An aspartate set between two glycines in a loop marked this site on a PqqD family protein from Pseudomonadota. Beside it lay helical surface rich in alanine.

Target: MPLVLTDRLLLASRGLVLRTCDEGVLVFDEKNGKTSLLNHQAGLVLAALSAGDGVEEAALQRAFFMKNESDVSMFNTVISSLQDAGFVTN

Starting antibody Fv: VH: QVQLQESGPGLVAPSQSLSITCTVSGFSRNRQSGNWVRQPPGKGLEWLGMIGSDGIEKYNSALKSRLSISKDNSKSQVFLKMNSLHTDDTARYYCARNRNGVIKYWGQGTTVTVSS VL: DIVLTQSPASLSASVGETVTITCRASGNVFIFLAWYQQKQGKSPQLLVYYADFPADGVPSRFSGSGSGTQYSLKINSLQPDDFGSYYCQHFFGTRTFGGGTKLEIK

In silico complex, binder last:
């Protein structure tokens, strides 16, 4: 079983503008002009990363997902989805 | 060890502008970022604004029209400029830097007095 | 901007007591809330962030809790070194400090 890397630094991509709404978090990507809607959890994870300084993976996981093992799997899914959308790098 | 040092004018006349420099050491110089926070004598902390590693600026909306924050990555410096000073702007001014999204590292602050 | 209202504004307590300081936000800050301690003449020091995540080196007697618009800092077994001012701060989007709580030891 692969170990979770706890010290990896995660960063939000440049040029993202976030706005909360009832359904989640709207993300406008200035680089391509696209607007996306994230659910609240993914949106809040992205908001935490958008300070421009990055967040250590372990701190982010603990802050949002540290309740149980199913939360760890959900964290990995959320991070992967944000990376696939081009909103998060390392 | 991360260290932040503020350098400012000390005394400034009303209606003039304030410029403060924060110099960062013990940290990579590639992409500087910083927050500015002030504290009037005997009063609480007031966040003024920040510039992120990506160059995006955010400001306290009540003060935004008078503030400008910038940086010079090559000199490991972050700058605060505040225009149209009032005596109420007398305060200790801190630069501060995030870790994991939250302000973690603070300078010792520099006192600015606005008086004729 | 979101306004943070701290209560109480000042508080006296004896060594060994447990105290709780509260922070209410005018809008949802979604656990993006931190607590700072500031001793007289010193820069603030981070105690807690993401509502309940302790900063490195902070004694376990300091604990944070809350979500949404209601947050608390609890200090168990108050020590003489704990007197000073305490500030909450949100960091969802922009940042705002609460008005502060001055903790005096009886």
């Amino acid at each position: 079983m692969p170990l979770v890397l706890t010290d990896r630094l995660l960063l939000a991509s440049r040029g993202l503008v976030l706005r909360t709404c009832d359904e989640g978090v709207l993300v406008f990507d200035e680089k391509n002009g696209k607007t996306s809607l994230l659910n609240h959890q993914a949106g809040l994870v992205l908001a935490a990363l958008s300070a421009g300084d990055g967040v250590e993976e372990a701190a982010l996981q603990r802050a949002f997902f540290m309740k149980n093992e199913s939360d760890v799997s959900m964290f990995n899914t959320v991070i992967s989805s944000l990376q696939d959308a081009g909103f998060v790098t390392n | 060890q991360v260290q932040l040092q503020e350098s400012g004018p000390g005394l400034v006349a009303p209606s003039q502008s304030l410029s403060i420099t924060c110099t960062v050491s013990g940290f990579s110089r590639n992409r500087q970022s910083g927050n500015w926070v002030r504290q009037p004598p005997g009063k609480g902390l007031e966040w003024l604004g920040m510039i992120g590693s990506d160059g995006i600026e955010k400001y306290n909306s009540a003060l935004k029209s008078r503030l400008s924050i910038s940086k010079d990555n090559s000199k490991s410096q972050v700058f605060l400029k505040m225009n149209s000073l009032h005596t109420d702007d007398t305060a200790r001014y801190y630069c501060a830097r995030n870790r994991n999204g939250v302000i973690k590292y603070w300078g010792q602050g520099t006192t600015v007095t606005v008086s004729s | 901007d979101i306004v943070l209202t701290q209560s109480p504004a000042s508080l006296s307590a004896s060594v060994g007591e447990t105290v709780t300081i509260t922070c209410r936000a005018s809008g949802n800050v979604f656990i993006f809330l931190a607590w700072y301690q500031q001793k007289q003449g010193k820069s603030p020091q981070l105690l807690v962030y993401y509502a309940d995540f302790p900063a490195d080196g902070v004694p376990s007697r300091f604990s944070g809790s809350g979500s949404g618009t209601q947050y608390s800092l609890k200090i168990n077994s108050l020590q003489p070194d704990d007197f000073g001012s305490y500030y909450c701060q949100h960091f969802f989007g922009t940042r705002t400090f609460g008005g502060g709580t001055k903790l005096e030891i009886k």

All structures and outcomes were inferred from computed models, and none was measured. Numbering ran sequentially along each chain. A script chose the mutations and applied them to the template, the best design so far.

Initially, heavy-chain serines hydrogen-bonded to target Asp53, while light-chain aromatics covered the helices and target Thr20.

Light-chain p.Phe53Leu, in CDR-L2, replaced a ring resting on target Ala59 and Arg62. We expected stronger binding than the template's, and this variant became the template. Leucine lay against target Arg62 and Ala63, perhaps fitting the helix better than a flat ring.

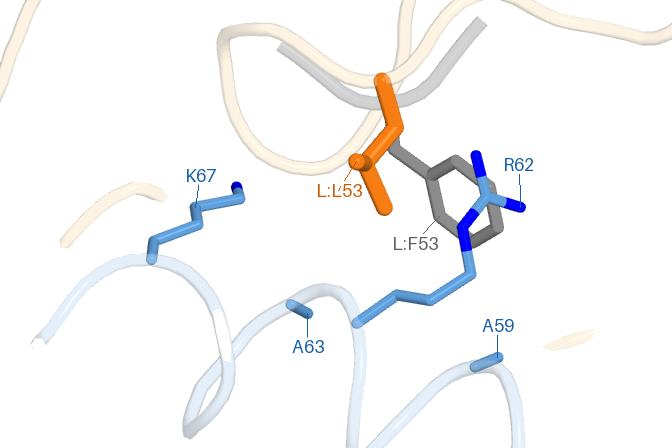
Light-chain p.Phe53Leu near target Ala59, Arg62 and Ala63, with the old side chain gray, the new orange and target residues blue. The close-ups each come from a single predicted structure, whose polar contacts are dashed; the text goes by what most predictions agree on, which may be fewer bonds.

Heavy-chain p.Asn98Leu changed a CDR-H3 residue that grazed target Ala51, Gly52 and Asp53. It seemed not to matter for predicted binding and was set aside. Leucine met target Asp53 and the antibody shifted, gaining contacts but losing others, including heavy-chain Arg99's salt bridge to target Glu56. These changes may have cancelled.

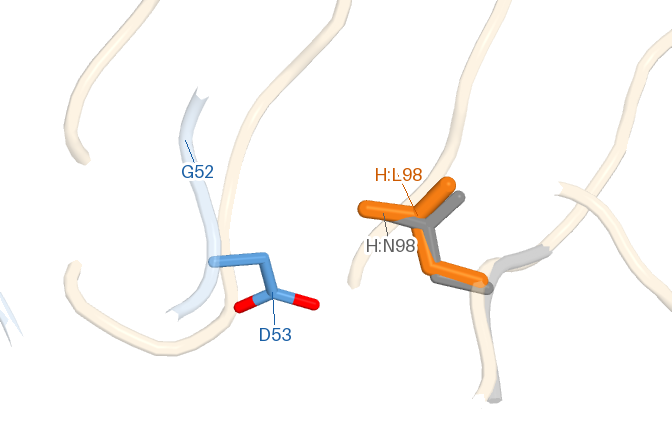
Heavy-chain p.Asn98Leu near target Gly52 and Asp53, with the old binder overlaid on the new pose.

The next variant combined heavy-chain p.Gly26Gln with light-chain p.Tyr50Arg+p.Leu53Gln+p.Arg95Lys. Light-chain Tyr50 had covered target Ala63 and Phe64, its backbone bonding to Lys67. Light-chain Leu53 had met target Arg62 and Ala63, light-chain Arg95 had brushed target Ala51, and the glycine had no lasting contact. Predicted affinity sank far below the template's. No reliable pose emerged, possibly because polar replacements suited the helix poorly.

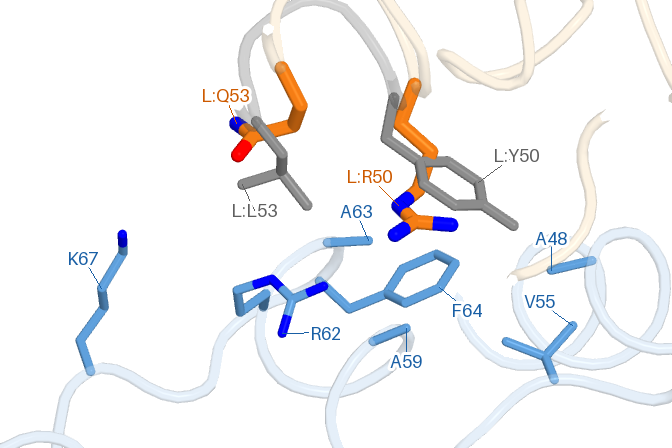
Light-chain p.Tyr50Arg+p.Leu53Gln near target Arg62, Ala63 and Phe64.

Heavy-chain p.Phe27Met+p.Asp54Tyr came with light-chain p.Phe32His+p.Tyr50Ile. Heavy-chain Phe27 had no steady partner, while heavy-chain Asp54 touched target Arg14. Light-chain Phe32 lay among target Leu44, Ala47, Ala48 and Phe64, sharing the last with light-chain Tyr50. We expected much weaker binding. The complex could not be placed confidently; altering both light-chain rings was a plausible cause.

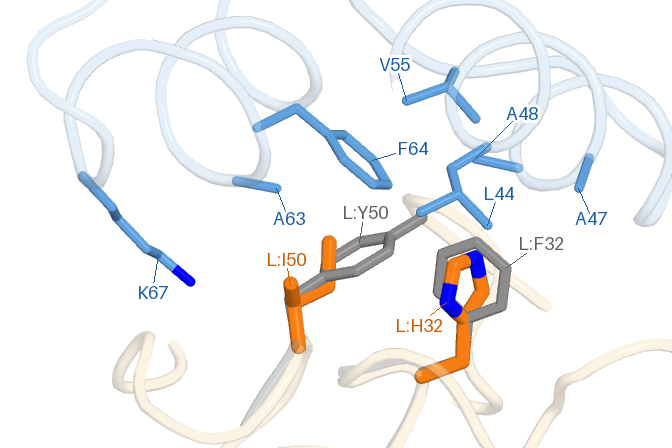
Light-chain p.Phe32His+p.Tyr50Ile near target Leu44, Ala48 and Phe64, overlaid on the earlier pose.

Heavy-chain p.Ser28His, at a position without steady contact, accompanied light-chain p.Phe32Tyr+p.Tyr50Arg+p.Arg95Lys, which changed both rings on target Phe64 and the arginine near target Ala51. The set seemed to hurt predicted binding badly. Again there was no dependable pose. A hydroxyl and a charge may have been costly to bury, though neither was tested alone.

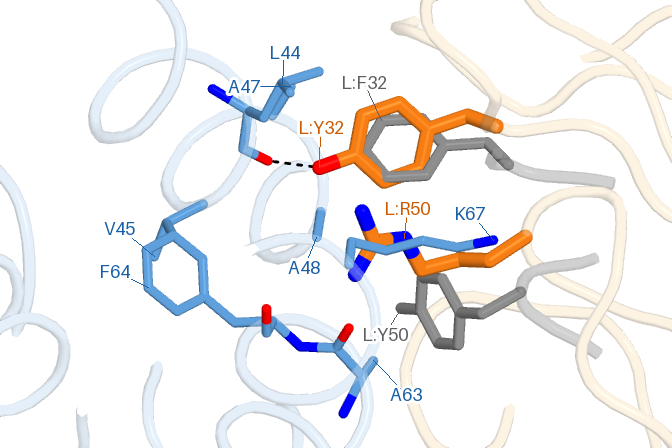
Light-chain p.Phe32Tyr+p.Tyr50Arg near target Leu44, Ala48 and Phe64.

Heavy-chain p.Phe27Val+p.Ser28Val, both outside the contacts, joined light-chain p.Phe30Glu+p.Arg95Tyr. Light-chain Phe30 had leaned on target Thr20 and Leu44, and light-chain Arg95 had skimmed target Ala51. Predicted affinity stayed level, and the template stood. Glutamate still touched target Leu44 and hydrogen-bonded to His40, perhaps compensating for the ring; tyrosine only skimmed target Ala51.

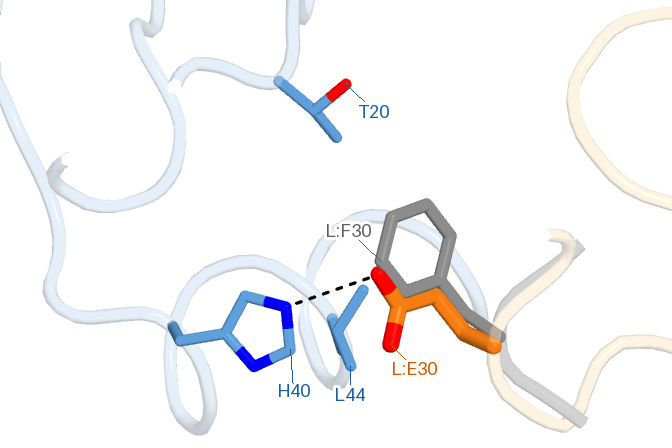
Light-chain p.Phe30Glu near target Thr20, His40 and Leu44.

Heavy-chain p.Gly26Arg+p.Ser28Asn+p.Ser33Met was paired with light-chain p.Phe92Tyr. Of these, only heavy-chain Ser33, hydrogen-bonded to target Asp53, and light-chain Phe92, against target Thr20, had steady contacts. We expected binding on par with the template's, which was retained. Methionine merely rested on target Asp53, while tyrosine hydrogen-bonded to target Thr20, possibly offsetting the lost bond.

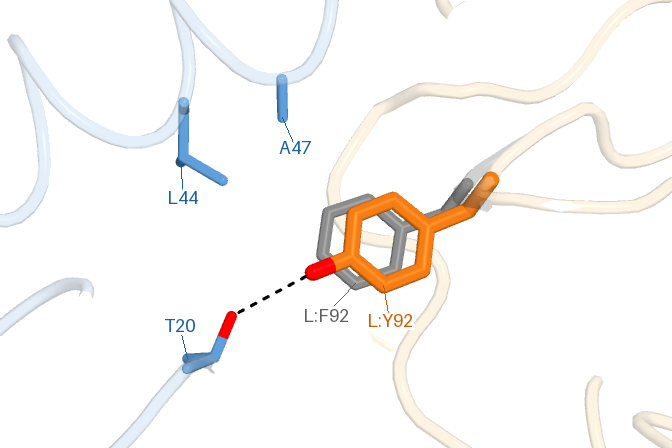
Light-chain p.Phe92Tyr near target Thr20, Leu44 and Ala47.

Heavy-chain p.Asn98Leu+p.Arg99Lys came with light-chain p.Phe30Tyr+p.Thr94Pro. The asparagine had grazed the target's Asp53 loop, the arginine had paired with target Glu56, the phenylalanine had covered target Thr20 and Leu44, and the threonine had no steady partner. The combination seemed to help predicted binding and became the template. Leucine settled on target Gly52, lysine hardly reached target Glu56, tyrosine kept the ring's contacts, and proline made none. These contacts did not clearly explain the gain, and the leucine alone had been neutral.

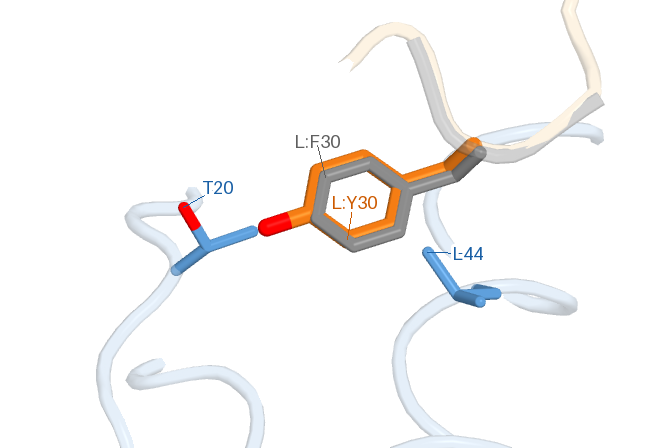
Light-chain p.Phe30Tyr near target Thr20 and Leu44.

Light-chain p.Pro54Leu altered a CDR-L2 residue just within reach of target Arg62. Predicted affinity remained level, so it was not kept. Leucine made no lasting contact, suggesting a peripheral position.

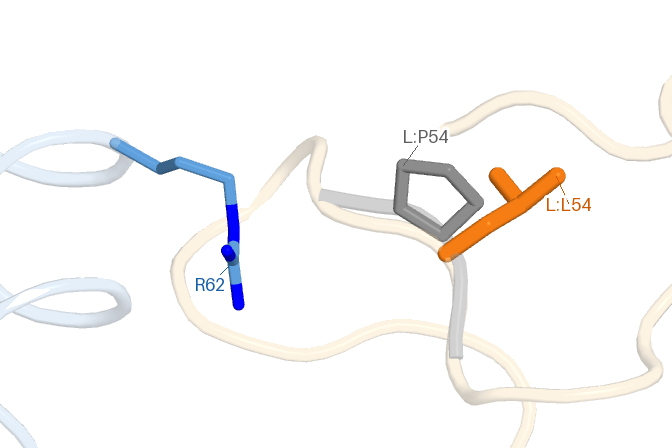
Light-chain p.Pro54Leu near target Arg62.

Heavy-chain p.Ser33Trp accompanied light-chain p.Phe32Arg+p.Tyr50Thr+p.Leu53Phe. The serine had bonded to target Asp53, and the light-chain residues had covered helical surface including target Leu44, Ala48, Ala63 and Phe64. We expected far weaker binding. No trustworthy pose resulted, perhaps because both the polar and nonpolar patches were disturbed.

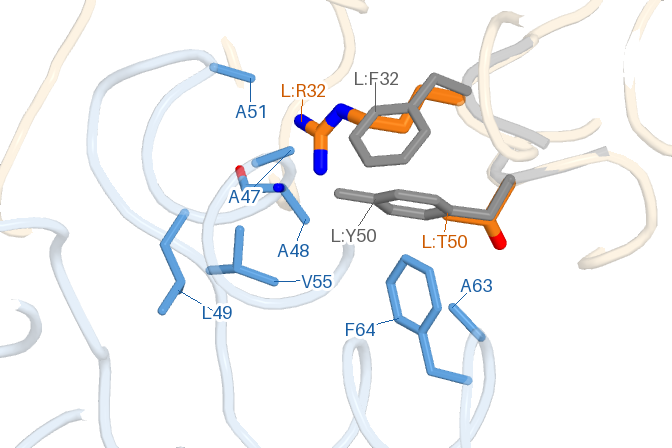
Light-chain p.Phe32Arg+p.Tyr50Thr near target Ala48, Ala63 and Phe64, overlaid on the earlier pose.

Heavy-chain p.Ser33Leu changed only the CDR-H1 serine bonded to target Asp53. It seemed to hurt predicted binding. Leucine pressed against the aspartate, heavy-chain Arg31 bonded to that residue's backbone, and light-chain Tyr50 lost target Phe64. A branched hydrocarbon probably suited the carboxylate poorly; the earlier methionine was more flexible and had accompanying mutations.

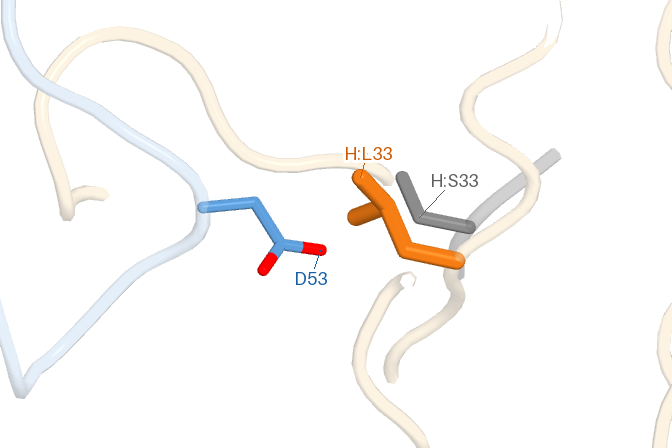
Heavy-chain p.Ser33Leu near target Asp53.

Light-chain p.Pro54Gln revisited the proline bordering target Arg62. Predicted affinity stayed even with the template's, and proline was retained. Like leucine, glutamine found no steady partner, so polarity apparently mattered little here.

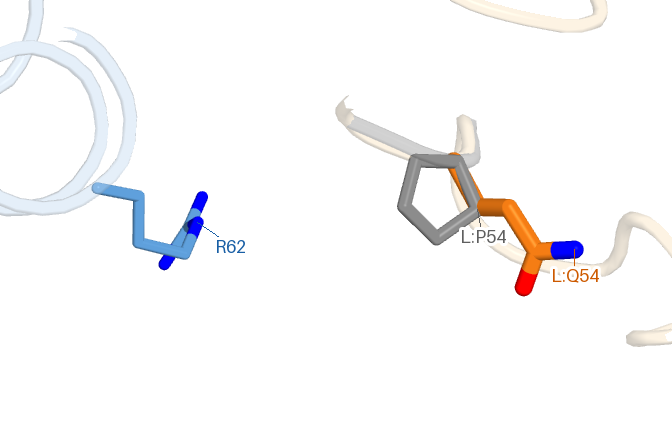
Light-chain p.Pro54Gln near target Arg62.

Heavy-chain p.Ser33Thr+p.Gly101Ala joined light-chain p.Leu53Pro+p.Phe91Leu. The serine had bonded to target Asp53, the glycine had skirted that loop, the leucine had met target Arg62 and Ala63, and the phenylalanine had brushed target Ala51. We expected much weaker binding. Threonine only grazed target Asp53, proline left its helix contacts, and light-chain Phe32 lost target Phe64. A new salt bridge from heavy-chain Arg97 to target Asp53 apparently could not compensate.

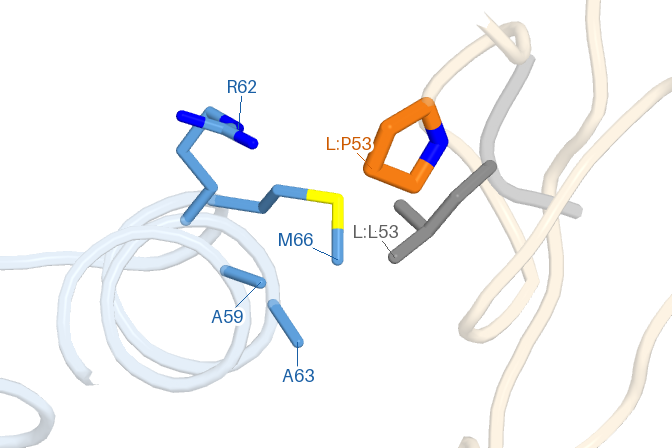
Light-chain p.Leu53Pro near target Arg62, Ala63 and Met66.

Light-chain p.Tyr30Lys+p.Leu53Arg+p.Phe91Tyr+p.Arg95Pro replaced, respectively, contacts with target Thr20 and Leu44, contacts with Arg62 and Ala63, a faint touch on Ala51, and a bond to Ala51's backbone. The set seemed to hurt predicted binding severely. The antibody shifted, with lysine reaching target Phe64 and the new arginine pairing with target Glu56. Heavy-chain Ser33 and Ser53 both lost their bonds to target Asp53, which likely outweighed these gains.

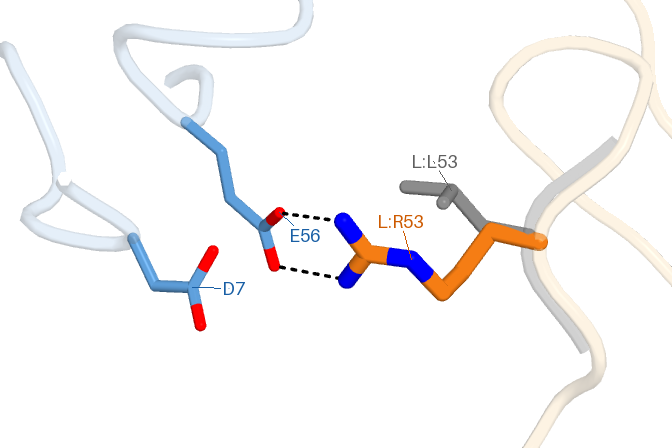
Light-chain p.Leu53Arg near target Asp7 and Glu56, with the old binder overlaid on the new pose.

Heavy-chain p.Gly101Ser added a side chain where CDR-H3 passed target Ala51, Gly52, Gly54 and Val55. Predicted affinity fell below the template's. The serine hydrogen-bonded to target Asp53 and Gly54, but the pose moved and heavy-chain Ser33 and Ser53 released the aspartate. The original arrangement probably left little room for a side chain.

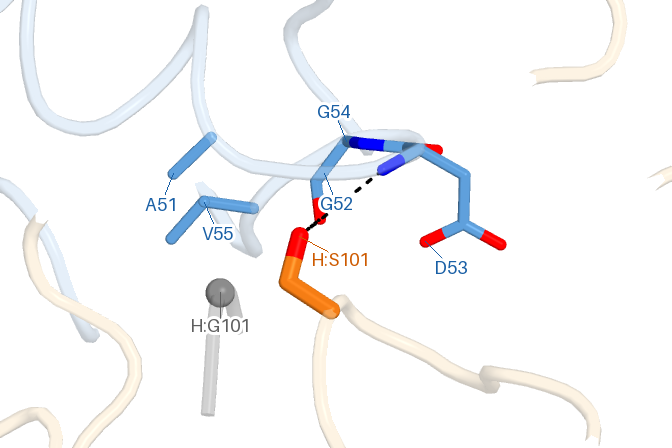
Heavy-chain p.Gly101Ser beside the target stretch from Ala51 to Val55.

Heavy-chain p.Ser33Thr+p.Ser53Gly+p.Asp54Gly+p.Lys58Ser changed both serines holding target Asp53, an aspartate grazing target Arg14, and a lysine bonded to target Ser50's backbone. We expected far weaker binding. The pose became uncertain, plausibly because much of the heavy-chain hydrogen bonding was removed together.

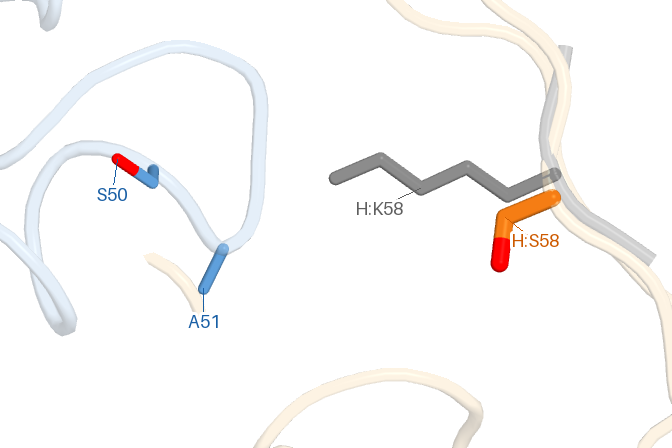
Heavy-chain p.Lys58Ser near target Ser50 and Ala51, overlaid on the earlier pose.

Heavy-chain p.Ser33Tyr put a ring in place of the serine bonded to target Asp53. It seemed to hurt predicted binding greatly. Tyrosine lay against the aspartate without hydrogen-bonding, and light-chain Phe32 lost target Leu44, suggesting that rigid bulk here disturbed the wider fit.

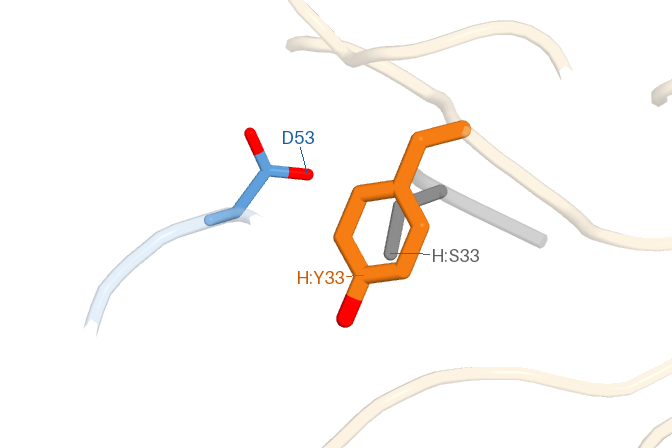
Heavy-chain p.Ser33Tyr near target Asp53.

The best design carried heavy-chain p.Asn98Leu+p.Arg99Lys and light-chain p.Phe30Tyr+p.Phe53Leu+p.Thr94Pro. Its modelled interface was confident, and its predicted binding far exceeded the starting antibody's.

Final design: VH: QVQLQESGPGLVAPSQSLSITCTVSGFSRNRQSGNWVRQPPGKGLEWLGMIGSDGIEKYNSALKSRLSISKDNSKSQVFLKMNSLHTDDTARYYCARLKNGVIKYWGQGTTVTVSS VL: DIVLTQSPASLSASVGETVTITCRASGNVYIFLAWYQQKQGKSPQLLVYYADLPADGVPSRFSGSGSGTQYSLKINSLQPDDFGSYYCQHFFGPRTFGGGTKLEIK

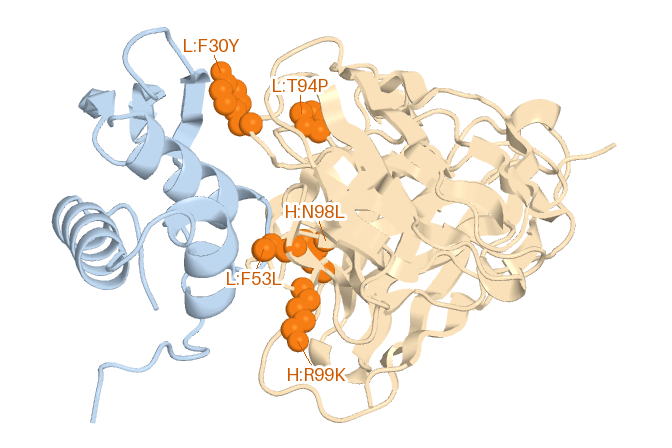
The final complex, with the target pale blue, the binder pale orange and side chains differing from the start as orange spheres.

The predictions favored small hydrogen-bond donors around target Asp53, supplied by heavy-chain Ser33 and Ser53, with glycine at heavy-chain position 101 to leave room. Other polar contacts ran from heavy-chain Asn100 to target Glu56, heavy-chain Lys58 and light-chain Arg95 to the backbone of target Ser50 and Ala51, respectively, and light-chain Asp52 to target Lys67.

On the helices, they favored light-chain Phe32 and Tyr50 over target Ala48 and Phe64, although these rings were only ever changed alongside other residues. Leucine was preferred to phenylalanine at light-chain position 53, against target Arg62 and Ala63. Light-chain positions 30 and 92, near target Thr20, appeared able to accept some polar groups, and light-chain position 54 was tolerant.

The predictions argued against branched or aromatic bulk at heavy-chain position 33, against replacing the two central light-chain rings, and against gaining new polar contacts at the cost of the serines' hold on target Asp53.